# Reading the interface between a minibinder and 4-oxalocrotonate tautomerase

The target is 4-oxalocrotonate tautomerase, a small bacterial enzyme. The site runs along its first beta strand, with a long helix on one side and a later helical stretch on the other. The binder is a 78-residue miniprotein that faces this surface with a helix and three strands.

All structures here are computed, and each outcome comes from comparing predicted interfaces, with nothing measured in the lab.

Target sequence: MPHIVVKLWPGKSENQKQRLADAITKDVIEILNYSEKSISVAMQEVKAEDWAVEVYRPEVQGNIDQLYKKPGYDESDLPT

Starting binder: SKDAEINELAERLARERLVRFIAERFGGEVDVEAEADVIKNSENQYTLVFLLHIIPKPGSKAKARKERIVFTITFDKN

Here is the predicted structure of the unmutated complex.
């Protein structure tokens, strides 16, 4: 069962986030061939100033040897 | 393959979903360009990294900026 966690900056409405979750679900059904009932989507807001520590370093840099494609940005593009 | 399907998903999300999701707040005053990267963490977990470039149109009061969205997708074996 696919579980999708979306990490994003704050500032989107609950309606926008719900519409995004629905769109993600549709694309997962169409591309990955899972049923709607098997899919869950969570939204986690992370402040821009915390992004490097909470998201970029642990999830992007910590897995860089596993990258299929390297990021087009690096830590210098993040807020300090 | 699942790897190829995840790459296709990332491209669809970038072009079809996230550009629109970011642009909605600007009422047509910006262009949005998306970049997507895929990290395979394990056979059952992927991280999708999106960078959205917000580019004001001529005459817009919006400021150029970048926003980031990260998806983690975990598959259980069932």
């Amino acid at each position: 069962m696919p579980h999708i966690v979306v990490k994003l900056w704050p500032g989107k409405s609950e309606n926008q986030k719900q519409r995004l979750a629905d769109a993600i679900t549709k694309d997962v059904i169409e591309i990955l061939n899972y049923s709607e009932k098997s899919i869950s989507v969570a939204m986690q807001e992370v402040k821009a100033e915390d992004w490097a520590v909470e998201v970029y370093r642990p999830e992007v840099q910590g897995n860089i040897d596993q990258l299929y494609k390297k990021p087009g940005y690096d830590e210098s593009d993040l807020p300090t | 393959s699942k790897d190829a399907e995840i790459n296709e998903l990332a491209e669809r999300l970038a072009r079809e979903r996230l550009v629109r999701f970011i642009a909605e707040r600007f009422g047509g005053e910006v262009d949005v360009e998306a970049e997507a990267d895929v990290i395979k963490n394990s056979e059952n977990q992927y991280t999708l990294v999106f960078l959205l470039h917000i580019i004001p149109k001529p005459g817009s009061k919006a400021k150029a900026r970048k926003e980031r969205i990260v998806f983690t997708i975990t598959f259980d074996k069932n």

Each trial mutates the running best, which at first is the starting binder, and is judged against it. Mutations always refer to binder residues.

## The binder's helix and third strand

Trial 1 is L13->K/I73->F. In the binder's helix, L13 rests against target I24, while I73 in the third strand meets target I4. The pair is predicted to bind far worse, and the variant has no reliable placement on the target. A charge in a greasy patch could be responsible, as could an oversized ring, but the two effects cannot be separated. Neither mutation is kept.

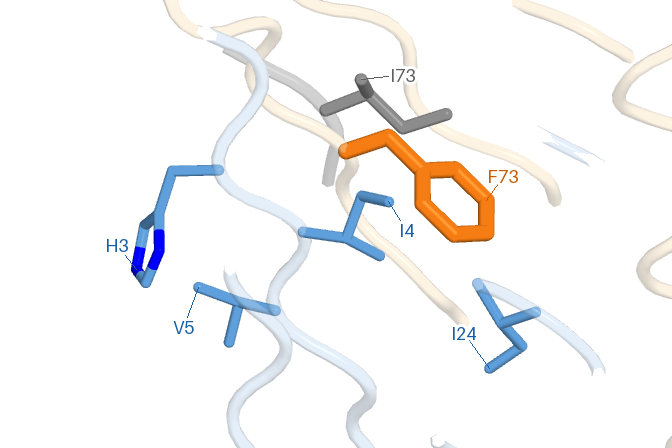
I73->F laid onto the earlier design's pose, with the old side chain in gray, the new one in orange, and target H3, I4, V5 and I24 in blue. Throughout, dashed lines are the polar contacts of just the one model drawn; some don't hold up in repeat predictions, and the text doesn't count them.

Trial 2 makes one helix mutation, R17->M. The arginine lies against target A23 and forms a salt bridge with target D27, although it also sits near the target's positively charged K26. Methionine is predicted to weaken binding sharply and is dropped. No dependable pose emerges, but the result suggests that the salt bridge is worth more than relief from the nearby like charge.

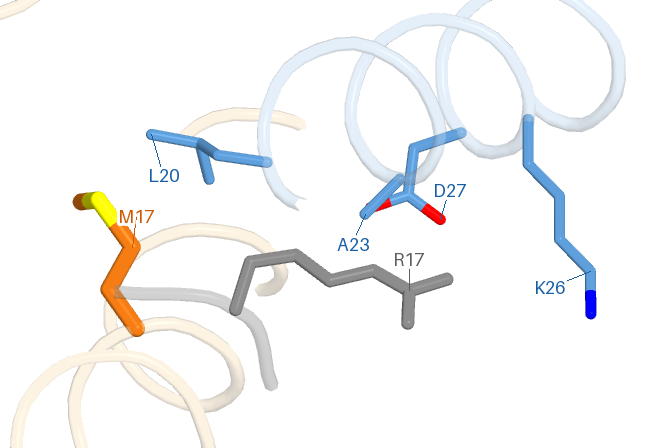
R17->M laid onto the earlier design's pose, beside target L20, A23, K26 and D27.

Trial 3, E67->Q/V70->T, changes the third strand. E67 touches target W9 and pairs with the charge of target K12. V70 makes a backbone hydrogen bond to target K7, and its side chain meets target W51 and V55. Together the mutations are predicted to destabilize the complex severely, leaving its arrangement uncertain. Either the lost charge or a hydroxyl among hydrophobic neighbors might explain this, and the running best stands.

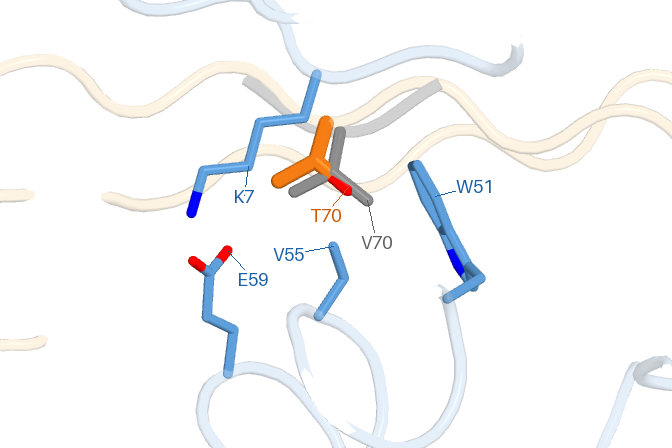
V70->T with target K7, W51, V55 and E59.

Trial 4 is V70->T/F71->I. Next to the same valine, binder F71 reaches target I4, V6 and I24. This variant is predicted to bind much more weakly and is set aside. T70 keeps the valine's partners, whereas I71 reaches only target V6. Elsewhere, binder L13 gains target D27, binder I39 loses target Q66, and binder T72 loses its hydrogen bond to target E59. Poorer packing along the strand is plausible, though this trial cannot assign it to one mutation.

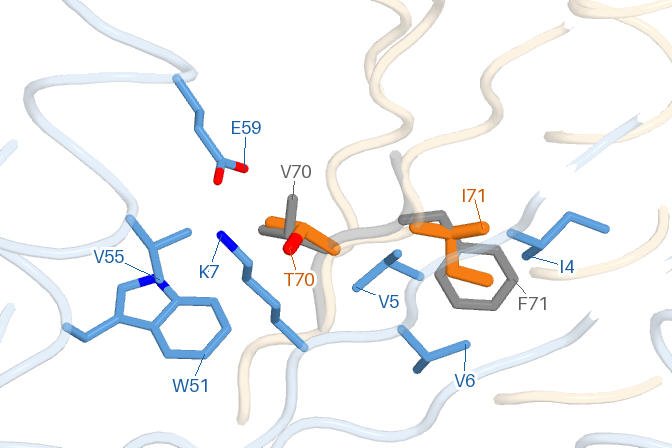
V70->T/F71->I among target I4, V5, V6, K7, W51, V55 and E59.

## The flanks and center of the interface

Trial 5 tests I39->Y in the binder's first strand, where isoleucine touches target V60, N63, Q66 and L67. The mutation is predicted to strengthen binding greatly, and this variant becomes the running best. Tyrosine lies against target L67 and P71. Its flat ring may suit that surface, since aromatic rings often stack well on proline. However, binder V38 loses its backbone hydrogen bond to target Y68, and binder V49 and I69 lose touch with target V60 and L8, respectively. The contacts alone do not explain so large a gain.

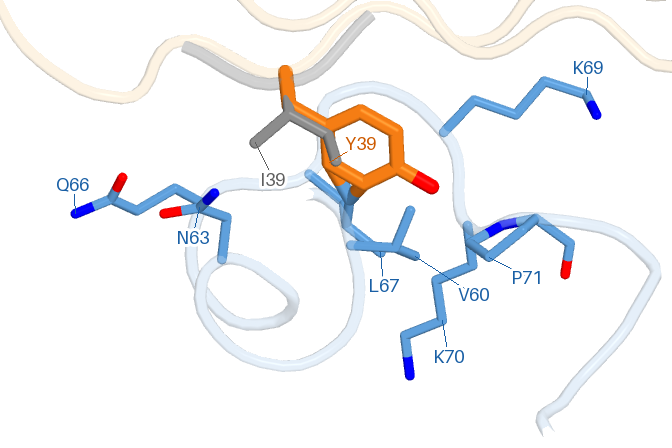
I39->Y near target V60, N63, Q66, L67 and P71.

With Y39 carried forward, trial 6 shortens a helix side chain through E24->D. In the running best, the glutamate has a hydrogen bond to target Q16 and a salt bridge to target R19. Predicted binding is essentially unchanged, so E24 stays. Aspartate only grazes target Q16 and makes no salt bridge, which suggests that these polar links add little, perhaps because water competes for them.

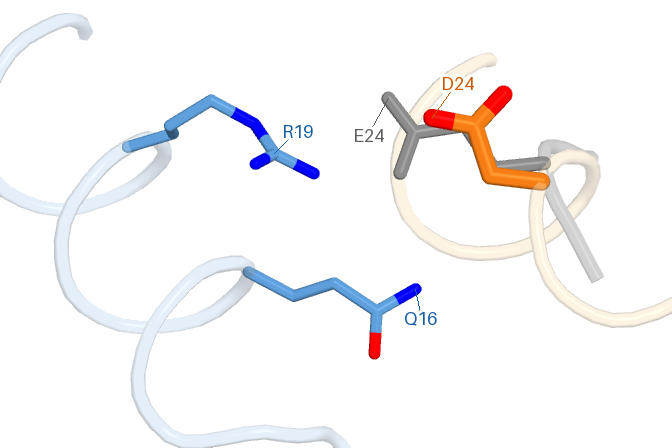
E24->D facing target Q16 and R19.

Trial 7, I73->V, removes one carbon from the third-strand side chain that meets target I4. The variant is predicted to bind far more weakly and is discarded. It cannot be placed on the target with confidence. Valine is also hydrophobic and comfortable in strands, so the likely problem is reach: this spot seems to need the full length of isoleucine.

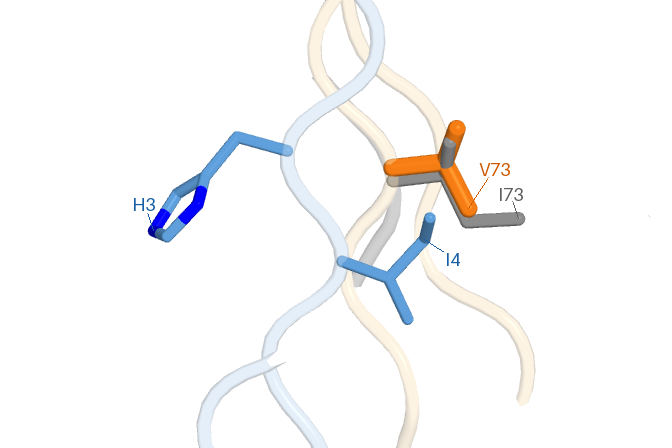
I73->V next to target H3 and I4.

Trial 8 combines E5->L/N41->T. E5, early in the helix, touches target L32, and N41 in the first strand just brushes target N63 and Q66. The pair is predicted to bind about as well as the running best and is not adopted. L5 meets target I31 and L32, T41 settles against target N63, and binder D76 gains a hydrogen bond to target H3. Added contacts at the margins need not add up to a better design.

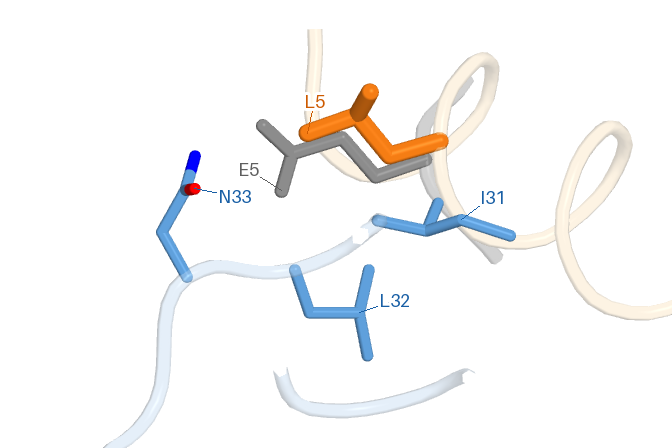
E5->L alongside target I31, L32 and N33.

In trial 9 the mutations are L9->V/Y39->L. Helix residue L9 nestles among target D27, V28 and I31, while Y39 covers target L67 and P71. The change is predicted to destabilize the complex greatly, and both mutations are dropped. With no trustworthy pose, the cause is open. Valine is shorter and less suited to helices than leucine, and the other mutation removes an aromatic face.

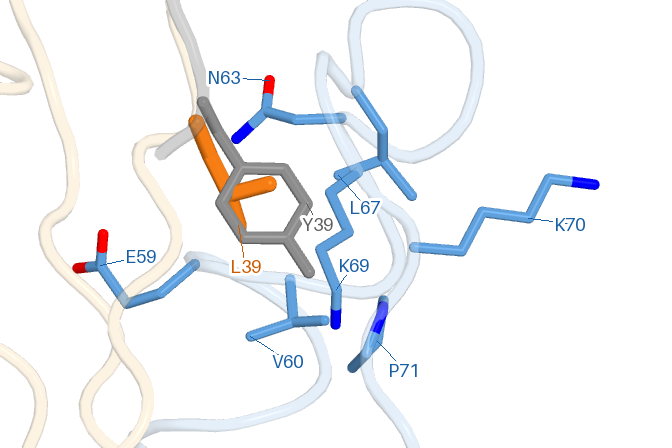
Y39->L laid onto the earlier design's pose, near target V60, N63, L67 and P71.

## Around the binder's first strand

Trial 10 reverses a charge with E35->R, at a first-strand position that has no consistent target contact. Arginine is predicted to bind much worse, so the glutamate remains. The new side chain only skims target G72. Binder V49 regains target V60, while binder E24 loses its hydrogen bond to target Q16. These small shifts do not account for the size of the effect.

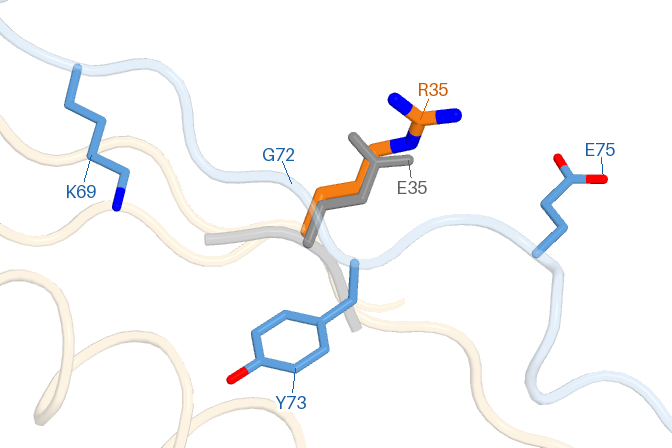
E35->R with target K69, G72, Y73 and E75.

Trial 11 is L13->F/A36->S. L13 is the helix residue against target I24, and A36 in the first strand has no regular partner on the target. The combination is predicted to weaken binding severely and is not kept. No clear binding arrangement is found. Phenylalanine may crowd the space between the two helices, although a cost from the serine cannot be excluded.

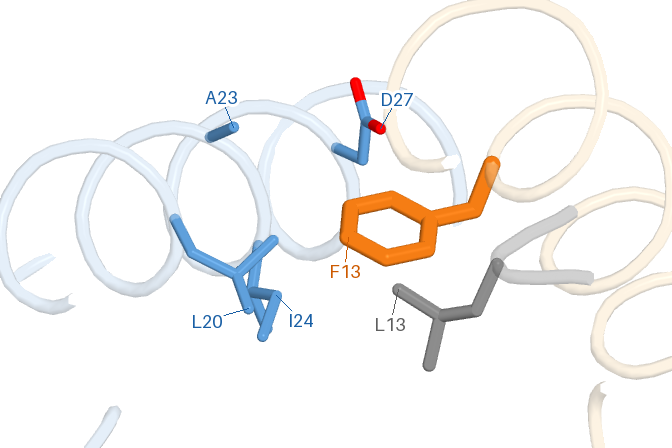
L13->F beside target L20, A23, I24 and D27.

Trial 12, D37->E, lengthens a first-strand side chain that forms a salt bridge with target K69. The variant is predicted to bind far worse, and D37 stays. Its position on the target is unresolved, so there are no contacts to explain the result. Because glutamate keeps the negative charge, its extra length or flexibility may be involved.

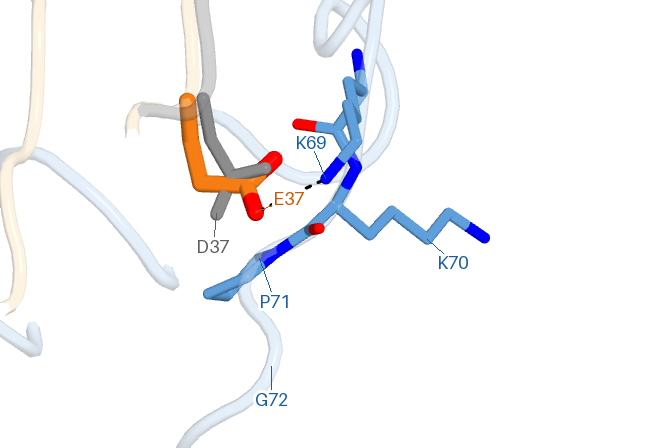
D37->E near target K69, K70, P71 and G72.

## The first and third strands

Trial 13 tries A36->D/R68->V. A36 makes no lasting target contact, while R68 in the third strand stretches across target W51, Y73 and L78. Predicted binding hardly moves, and the running best is retained. D36 also finds no steady partner, and V68 keeps target W51 and Y73 but loses target L78. Position 68 appears able to do without arginine's length and charge, at least in this pairing.

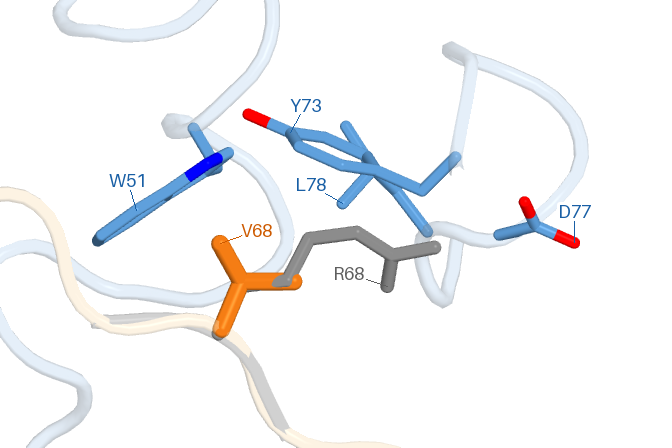
R68->V with target W51, Y73, D77 and L78.

Trial 14 is D37->Y/V70->T. D37 pairs with target K69. In the running best, V70 touches target V55 and E59 and holds its backbone bond to target K7. The variant is predicted to bind much more weakly, has no convincing pose, and is dropped. V70->T has now accompanied a large loss with three different partners, which casts suspicion on it without yet isolating it.

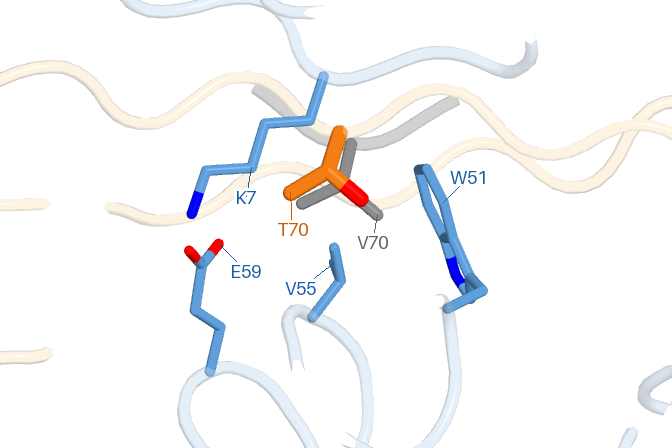
V70->T surrounded by target K7, W51, V55 and E59.

Trial 15 makes F75->L near the end of the third strand, where the ring sits among target P2, L32 and Y34. Leucine is predicted to destabilize the complex markedly and is rejected. It still meets target P2 and Y34 but no longer reaches target L32. Binder D76 trades its backbone-to-backbone bond with target M1 for another hydrogen bond to that residue's backbone, and binder E24 loses its bond to target Q16. The larger ring probably ties the end of the strand to the target's helix.

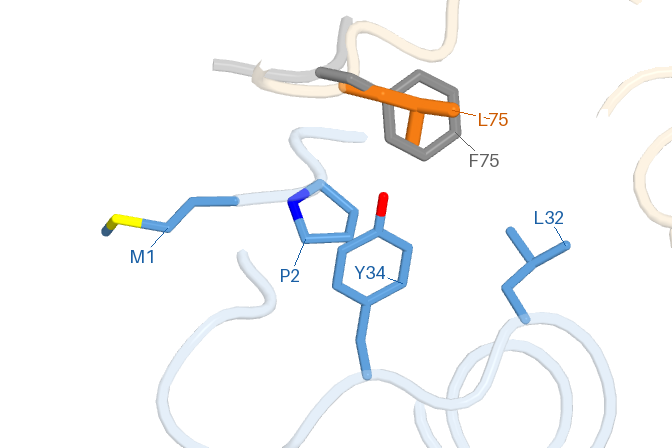
F75->L among target M1, P2, L32 and Y34.

Trial 16 tests D37->Y alone, again replacing the partner of target K69. It is predicted to leave binding about the same and is not carried forward. Tyrosine makes only glancing contact with target K69, K70 and P71, so the salt bridge looks dispensable, and its loss would be a poor explanation for trial 12. This variant also differs from that of trial 14 only at position 70, which points to V70->T as the damaging mutation there. Threonine has nearly the shape of valine, so its polarity is the likely problem.

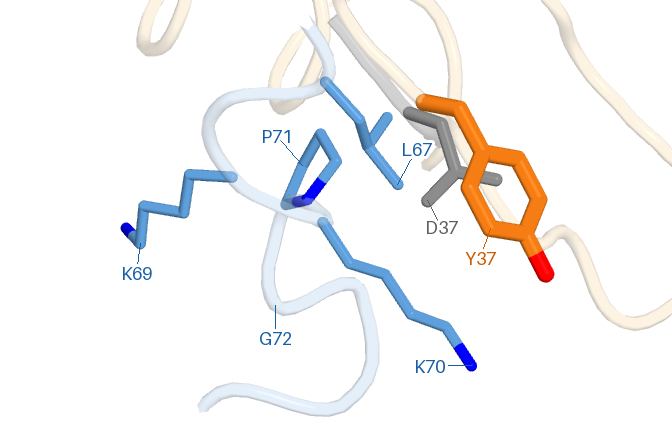
D37->Y beside target L67, K69, K70, P71 and G72.

Trial 17 combines R68->P/F71->I in the third strand. In the running best, R68 touches target W51, Y73 and L78, and F71 touches target V6 and I24. The pair is predicted to bind more tightly and becomes the running best. P68 contacts target W9 and W51, while I71 keeps only target V6. Binder L13 gains target D27, and binder Y39 gains target N63. Proline against two tryptophans is an appealing explanation, but neither mutation is tested alone. The result does show that F71->I, part of the losing pair in trial 4, can be accommodated in another setting.

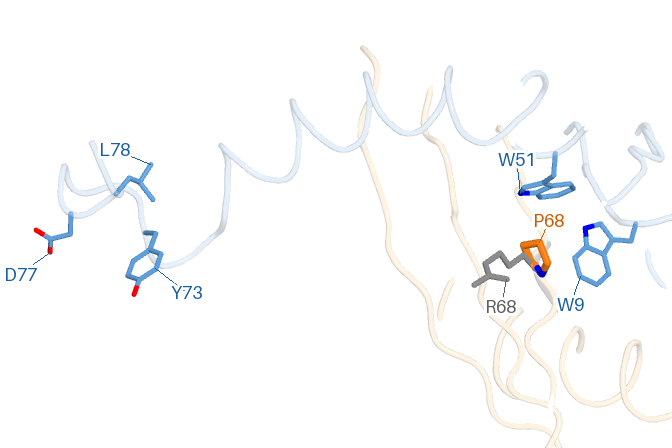
R68->P with target W9, W51, Y73, D77 and L78.

## The interface as a whole

The best design in the series comes from trial 17. It carries I39->Y/R68->P/F71->I and is predicted to bind far better than the starting binder, with a confidently modelled interface.

Final binder: SKDAEINELAERLARERLVRFIAERFGGEVDVEAEADVYKNSENQYTLVFLLHIIPKPGSKAKARKEPIVITITFDKN

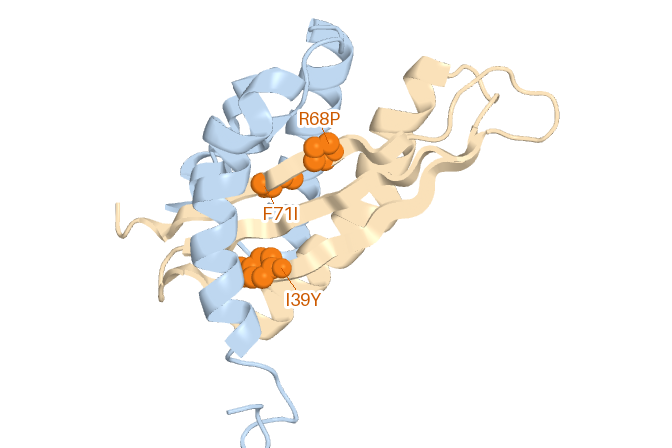
The whole final complex, with the target in pale blue, the binder in pale orange, and side chains that differ from the start as orange spheres.

The predictions favor a binder that pairs with the target's first strand. Binder V70, T72, T74 and D76 make backbone hydrogen bonds to target K7, V5, H3 and M1, and closely fitted hydrophobic side chains support that pairing. Valine is preferred to threonine at binder position 70, isoleucine to valine at 73, and phenylalanine to leucine at 75. Proline at 68, against the target's tryptophans, is favored together with isoleucine at 71.

On the binder's helix, the favored design sets L9, L13, L18 and F21 against the hydrophobic face of the target's long helix, with R12 and R17 pairing with target D27. R17 has direct support from a single mutation, while the case for L9 and L13 rests on paired ones. On the other flank, tyrosine at binder position 39 gives the clearest predicted gain.

Binder positions 5, 24 and 41 appear to tolerate the substitutions tried, and position 37 accepts tyrosine. The predictions argue against adding polarity at 70, trimming 73 or 75, or replacing R17 with methionine. They also disfavor E35->R and D37->E, for reasons the contacts leave unclear.